Scientist: The target is a carbohydrate-binding domain-containing protein from Pinibacter.

Its sequence is: MNVTPVKEKVKASFLSVDFKREGIREVAEIMNGISRHTMKFAPWKEYAYMPHVSFSIGYSNDYIFLKYFVKEKEIRAQANQLQGSVWEDSCVEFFVSFDSGEKGYYNFEFNCFGNFLAAFGPSKTERQFLEKEVMKSIVTHASIIHHEDDDIQWELTAAIPVSSFVHSSINALQGTSCRANFYKCGDLLSDPHFVAWSNIESAAPNFHLPEYFGSVEF

The starting minibinder is: MEKIITLDQLLKIMKKMGIKEATITNEDEKSLDDIIIEAMQKKFPDMTKEEVVKKFYEEVEKIK

Structure prediction before any mutation:
């Protein structure tokens, strides 16, 4: 009994979409109609700025779908390379483990243009990037939907194939659960910040703590 | 990089042209230039493609 009790839970919505036929734009629209969950925690007091961030999570037989809804005063997107330093930009994140961290967790990090990185490992320093062939199967759709001086709203939709989880044995999502967290950051914005769906208790900013993940049910 | 607009340049052009929304996806291989030109075509349906492209590069020159 050496794990932090799970405090946050969300049920992913089943979508009867054929992604290969319909594509990311259709998924992005469908995702507007399912429940949203607000990221309510800024775990480190010294980073007081808190953008408004919510997310939805859906799935089909072959995909996990994510959509983030962000309102913030500044956006940045300088990372334009696969596996680039997207956390320095306006960035939303999905960390997930399908074995309660036994072998490790995946981290997917997307900037506001949909450039992203994906890795797997037992810790921040022992992670390895997923292979580029796997990365090419992940589809993103990014929208800037409002842009005034200090009121910028953007959305990020992602379709992650279940086959992307090459370090996990997943036969079917429906009826199962996983441990996950959802984050927002922006390390090189004027007001750096760290926002989490499931709260974290640590001395300094660190999202790579699977013991604090919440639970996602399919 | 200098041939492709940045996010800051994209936002400045959108604001100046009254364009409220822009989208990008890795399902296609459109550049940032392509994205803003398409948004301008939707905003100004009476302009030809050539007129939109010319106006786009005029605005890019102004914001350096």
């Amino acid at each position: 009994m050496n794990v932090t009790p799970v405090k946050e839970k969300v049920k992913a919505s089943f979508l009867s979409v054929d992604f290969k036929r319909e594509g990311i734009r259709e998924v992005a629209e469908i995702m507007n109609g399912i429940s949203r969950h607000t990221m309510k925690f800024a775990p480190w007091k010294e980073y007081a700025y808190m953008p408004h961030v919510s997310f939805s999570i859906g799935y089909s037989n072959d995909y996990i779908f994510l959509k983030y809804f962000v309102k913030e005063k500044e956006i940045r997107a300088q990372a334009n390379q696969l596996q680039g330093s997207v956390w320095e930009d306006s960035c939303v994140e999905f960390f997930v483990s399908f074995d309660s961290g036994e072998k490790g967790y995946y981290n997917f990090e997307f900037n506001c243009f949909g450039n992203f990185l994906a890795a797997f490992g037992p810790s921040k320093t022992e992670r390895q990037f997923l292979e580029k062939e796997v990365m090419k199967s992940i589809v993103t759709h990014a929208s800037i939907i409002h842009h005034e001086d200090d009121d910028i709203q953007w959305e990020l939709t992602a379709a992650i194939p279940v086959s992307s989880f090459v370090h996990s044995s997943i036969n079917a999502l429906q009826g199962t659960s996983c441990r996950a967290n959802f984050y927002k950051c922006g390390d090189l914005l004027s007001d750096p910040h760290f926002v989490a769906w499931s709260n974290i208790e640590s001395a300094a900013p660190n999202f790579h703590l699977p013991e604090y993940f919440g639970s996602v049910e399919f | 990089m200098e041939k492709i607009i940045t996010l800051d340049q994209l936002l400045k052009i959108m604001k100046k042209m009254g364009i409220k929304e822009a989208t990008i996806t890795n399902e296609d291989e459109k550049s940032l230039d392509d994205i803003i030109i398409e948004a301008m075509q939707k905003k100004f349906p009476d302009m030809t493609k050539e007129e939109v492209v010319k106006k786009f590069y005029e605005e890019v020159e102004k914001i350096k």

All structures and effects here are computed predictions, not experimental measurements.

What does L7N/K20N/N26R do to the binder?

Colleague: It is predicted to be strongly deleterious, and the binder cannot be placed reliably. Originally, L7 in the first helix lies against target I75, R76, A77 and F113, while N26 in a loop hydrogen-bonds to the backbone of target I138 and T140. K20 only grazes the surface. Asparagine may be too polar for the first site and arginine too long for the second, but their effects are not separated.

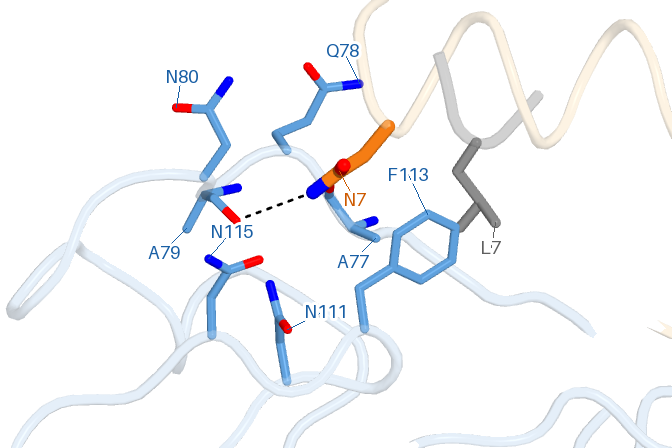
L7N near target A77, N80 and F113, with the old side chain gray, the new one orange and target residues blue. In every panel, a dashed line is a polar contact in that particular model; the text goes by what most predictions agree on, which may be fewer bonds.

Scientist: How does A22L/I24N/E27Q compare with the start?

Colleague: It is predicted to be neutral, so the start is kept. Binder strand positions 22 and 24 still pair with target I144 and A142 through backbone hydrogen bonds, which may explain the tolerance. N24 stays against target F113 and adds a hydrogen bond to its backbone. In the loop, Q27 still touches target V139 but loses the glutamate's bond to the backbone of target I24.

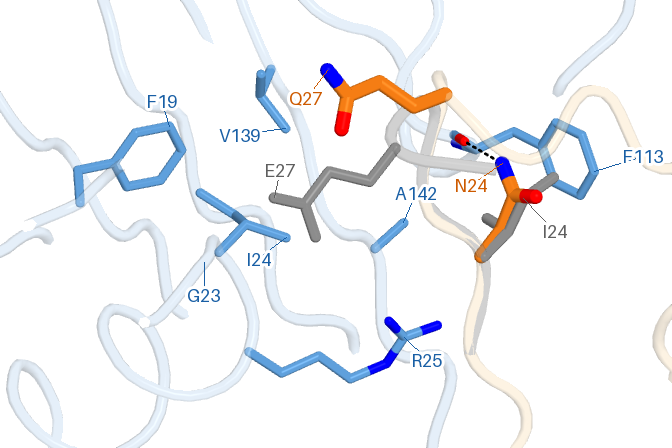
I24N and E27Q with target I24, F113, V139 and A142.

Scientist: And E27K/L32E?

Colleague: Predicted affinity is far lower, with no dependable binding mode. L32E puts a charge where the second helix meets the ring of target F113, and E27K reverses a charge beside target I24 and V139. Burying a charge is costly, so L32E is a plausible cause, though either could matter.

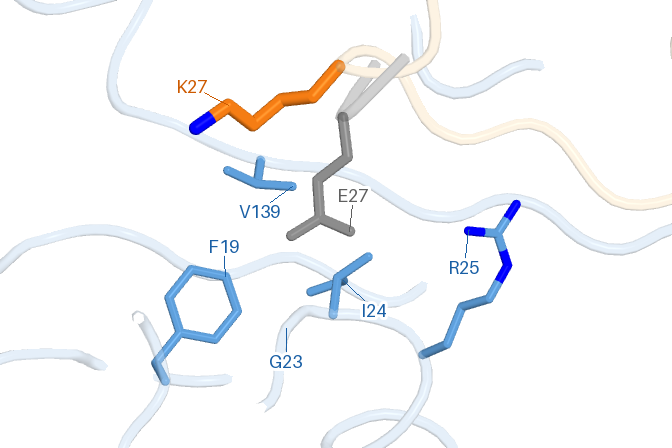
E27K beside target I24, R25 and V139.

Scientist: What comes of L10I/K15A/A22P?

Colleague: This candidate scores far below the start, and its placement is uncertain. K15A removes a salt bridge to target D149, and L10I reshapes a helix contact with target F113. Proline has no backbone NH to donate, so A22P may disrupt strand pairing with target I144.

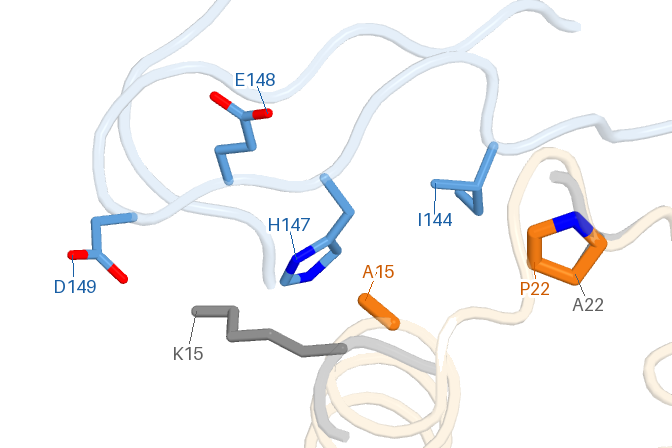
A22P and K15A with target I144 and D149.

Scientist: What about I19S/A22L?

Colleague: It is expected to reduce affinity sharply, and no convincing complex emerges. The contacts don't explain this: loop residue I19 has no stable target contact, and L22 preserves the backbone bond to target I144 in the earlier candidate. Perhaps I19 supports the binder's own fold.

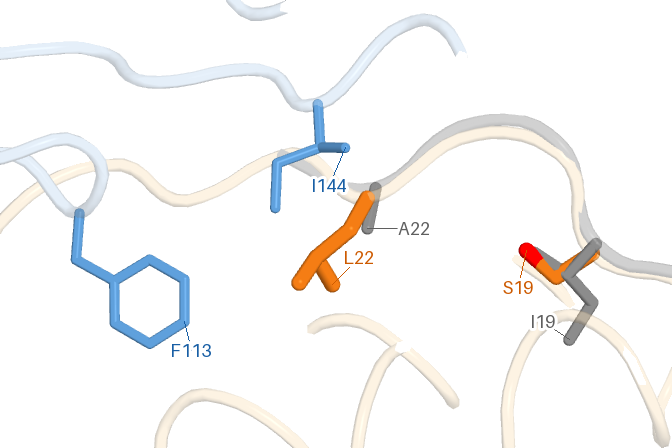
A22L and I19S with target F113 and I144.

Scientist: How does I4K/T23S/I24V fare?

Colleague: It is predicted to improve binding and becomes the best design so far. On the strand, S23 gives up threonine's contact with target H141, stays against target S143 and gains a hydrogen bond to target R25. The smaller V24 loses target F113 but keeps its backbone bond to target A142, while K4 makes no lasting contact. The new hydrogen bond may help, but no change is tested alone.

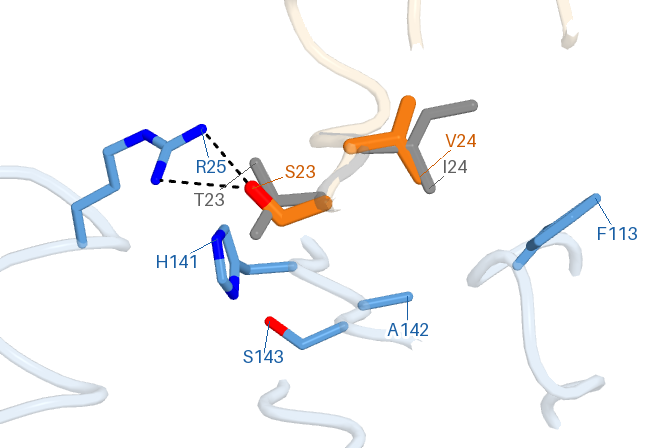
I24V and T23S among target R25, F113, A142 and S143.

Scientist: With those carried forward, what does K20R/E21Y/S23P do?

Colleague: It is predicted to impair binding severely. R20 keeps its backbone bond to target H146 and adds a hydrogen bond to target H147, but the adjoining strand loosens. Y21 loses glutamate's hydrogen bond to target S143, and P23 loses serine's to target R25. Both now only skim the surface, which probably outweighs the gain.

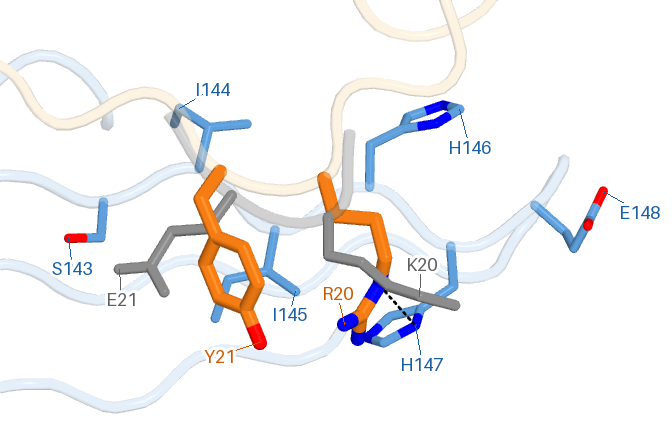
K20R and E21Y along target S143, I145, H146 and H147.

Scientist: And L7D/L11T/L32Q?

Colleague: That scores far below the best design so far, without a trustworthy pose. These helix leucines cover a largely nonpolar patch: L11 meets target I75, L32 meets target F113, and L7 meets both. Polar or charged replacements probably gain too little from leaving water to cover it.

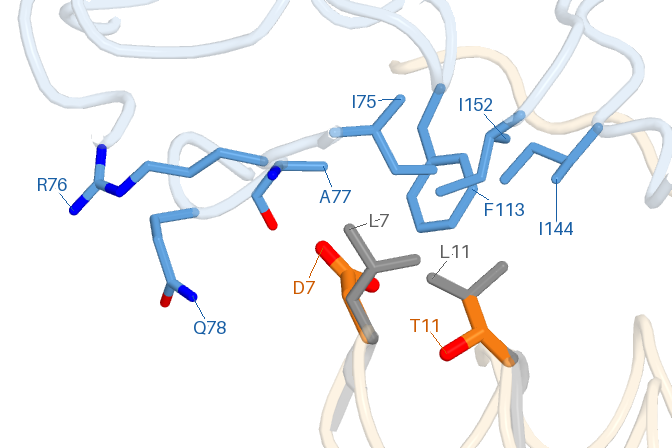
L7D and L11T laid onto the earlier design's pose, near target I75, R76 and F113.

Scientist: What is the result for M14L/I19V/E27Y?

Colleague: Predicted affinity is about the same, so these changes are not kept. The binder shifts, and position 27 trades target V139 for N80 and N115. L14 loses methionine's contact with target I144, and V19 has no consistent partner. New hydrogen bonds from binder D8 to target A77 and Q78 may offset losses that include K20's backbone bond to target H146.

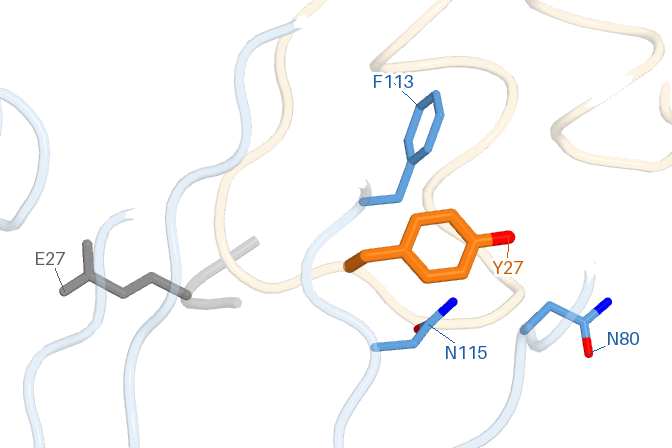
E27Y near target N80, F113 and N115, with the old binder laid onto the new pose.

Scientist: How about V24E/L32W?

Colleague: The pair is predicted to be highly deleterious, leaving the binding mode unresolved. V24 pairs with target A142, and L32 rests against target F113. Position 24 accepts isoleucine, valine and asparagine in other candidates, so charge may be the difficulty there. Tryptophan could also be too bulky at 32.

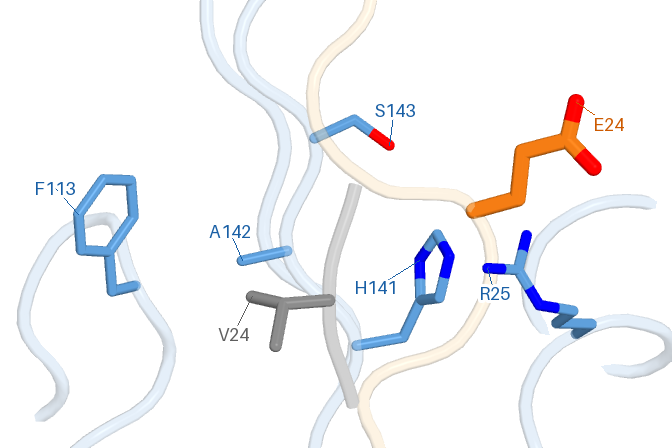
V24E laid onto the earlier design's pose, near target F113 and A142.

Scientist: What happens with M14Q/K15R/E21F?

Colleague: Predicted affinity falls steeply. In the first helix, R15 forms a salt bridge with target D149 in place of lysine's contact with target H146, but Q14 hardly reaches target I144. F21 loses the hydrogen bond to target S143 and the contact with target I145. Tyrosine also sits loosely there, suggesting that aromatic rings suit position 21 poorly.

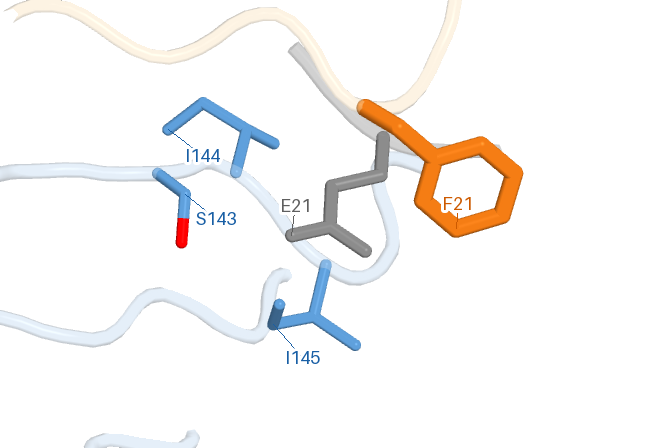
E21F beside target S143, I144 and I145.

Scientist: And L11A/I19T/S23A?

Colleague: This is expected to reduce affinity greatly, and the binder finds no reliable position. A23 lacks the hydroxyl for bonding to target R25, and A11 offers target I75 less surface than leucine does. T19 again puts a polar group at a position that may support the fold.

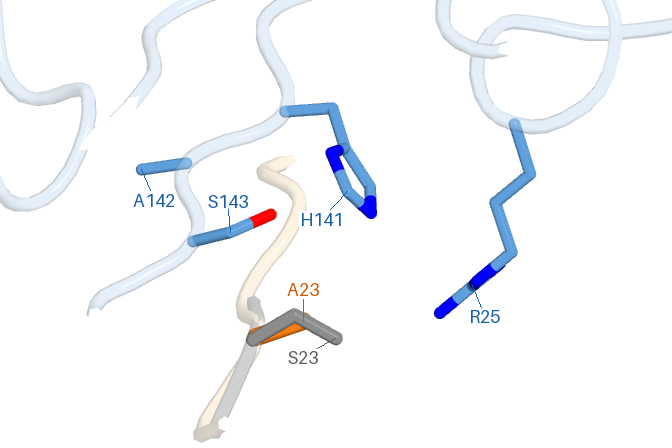
S23A near target R25, H141 and S143.

Scientist: What does L10F/D34E give?

Colleague: It scores above the best design so far, and both changes are carried forward. L10 has no persistent target contact in the preceding design, whereas F10 reaches target F113, as L11 now does too. E34 in the second helix stays off the target. Contact between the aromatic rings is the likely benefit, though D34E could act indirectly.

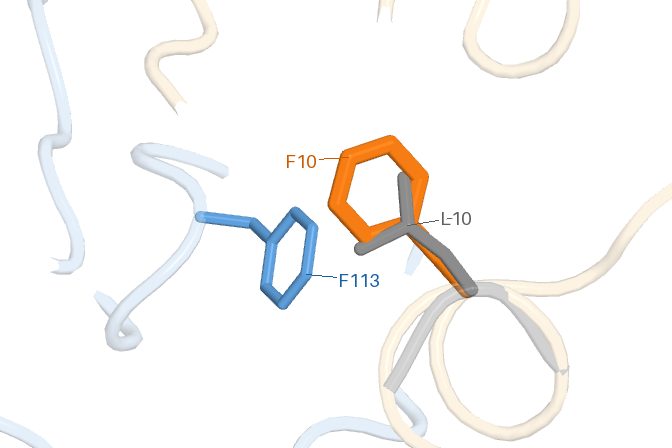
L10F beside target F113, with the old binder laid onto the new pose.

Scientist: From there, what about L11H/E27P?

Colleague: It is predicted to impair binding badly. The binder shifts, and the more polar H11 touches target I152 instead of I75, F113 and H147. P27 loses glutamate's hydrogen bond to the backbone of target I24 and moves to target F113, G114 and N115. A less hydrophobic helix face or a stiffer loop could be responsible.

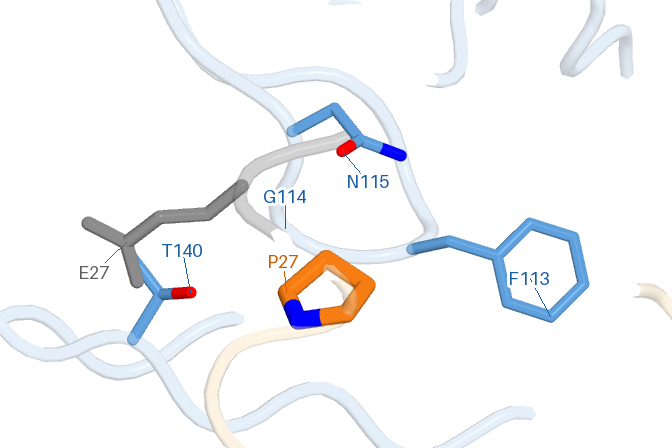
E27P near target F113, G114 and N115, with the old binder laid onto the new pose.

Scientist: How does G18K/K30M/S31T come out?

Colleague: It is predicted to be beneficial, making this the best design so far. None of these loop positions holds a target contact before or after, so there is no direct explanation. Elsewhere, L7 returns to target I75 and R76, F10 gains target I144, and L11 leaves target F113. The loops may influence how the helix sits.

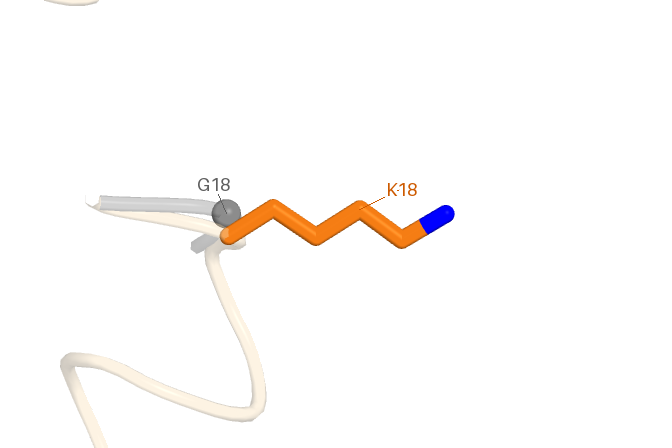
G18K with the old binder laid onto the new pose and no target residue close enough to draw.

Scientist: What is the effect of L7I/S23D/E27D on that design?

Colleague: Predicted affinity is much lower. I7 keeps target I75 and F113 but loses R76, and the shorter D27 no longer reaches target V139. D23 gains a salt bridge to target R25 and a hydrogen bond to target H141. Those look attractive, but may not repay the other losses or the cost of stripping water from a carboxylate.

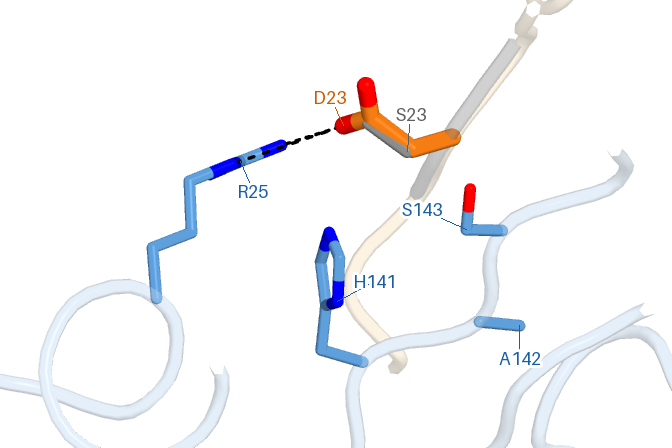
S23D with target R25, H141 and S143.

Scientist: And E29K/Q41M?

Colleague: It scores about level with the best design so far and is not kept. Neither loop position 29 nor helix position 41 engages the target with either side chain, which fits a neutral result.

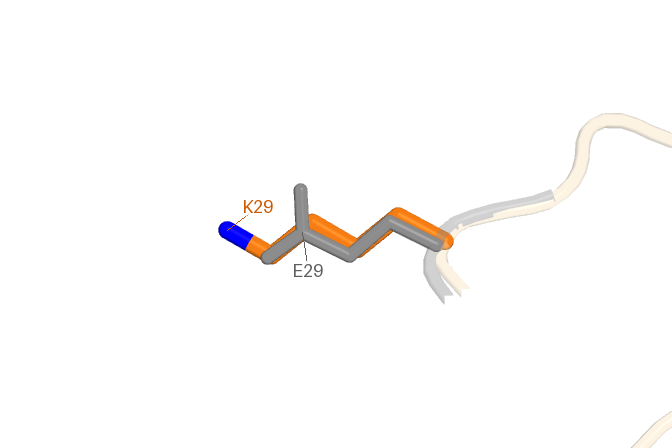
E29K, with no target residue near enough to draw.

Scientist: Which design is best overall?

Colleague: The one carrying I4K/L10F/G18K/T23S/I24V/K30M/S31T/D34E. It scores far above the start, and its interface is predicted with confidence.

Its sequence is: MEKKITLDQFLKIMKKMKIKEASVTNEDEMTLDEIIIEAMQKKFPDMTKEEVVKKFYEEVEKIK

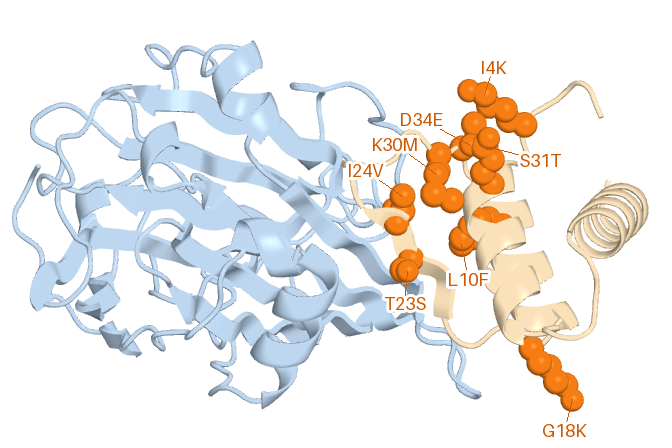
The final complex, with the target pale blue, the binder pale orange and side chains that differ from the start as orange spheres.

Scientist: So what does this target want from a binder?

Colleague: The predictions favor backbone pairing, with binder K20, A22, V24 and N26 bonded to target H146, I144, A142 and T140. Polar side chains reinforce it: E21 bonds to target S143, a small S23 to target R25, and T25 and N26 to the target backbone. They also favor a hydrophobic cover for target I75, F113 and I144, supplied by binder L7, L11, M14, L32, I35 and an aromatic F10.

They disfavor candidates with proline in the strand, aromatics at 21, acids at 23 or 24, polar residues at 19, or small or polar replacements for the interface leucines. Since the changes come in groups, each of these preferences is an inference. An added salt bridge is no guarantee of higher predicted affinity, particularly when strand contacts or hydrophobic cover are lost along with it.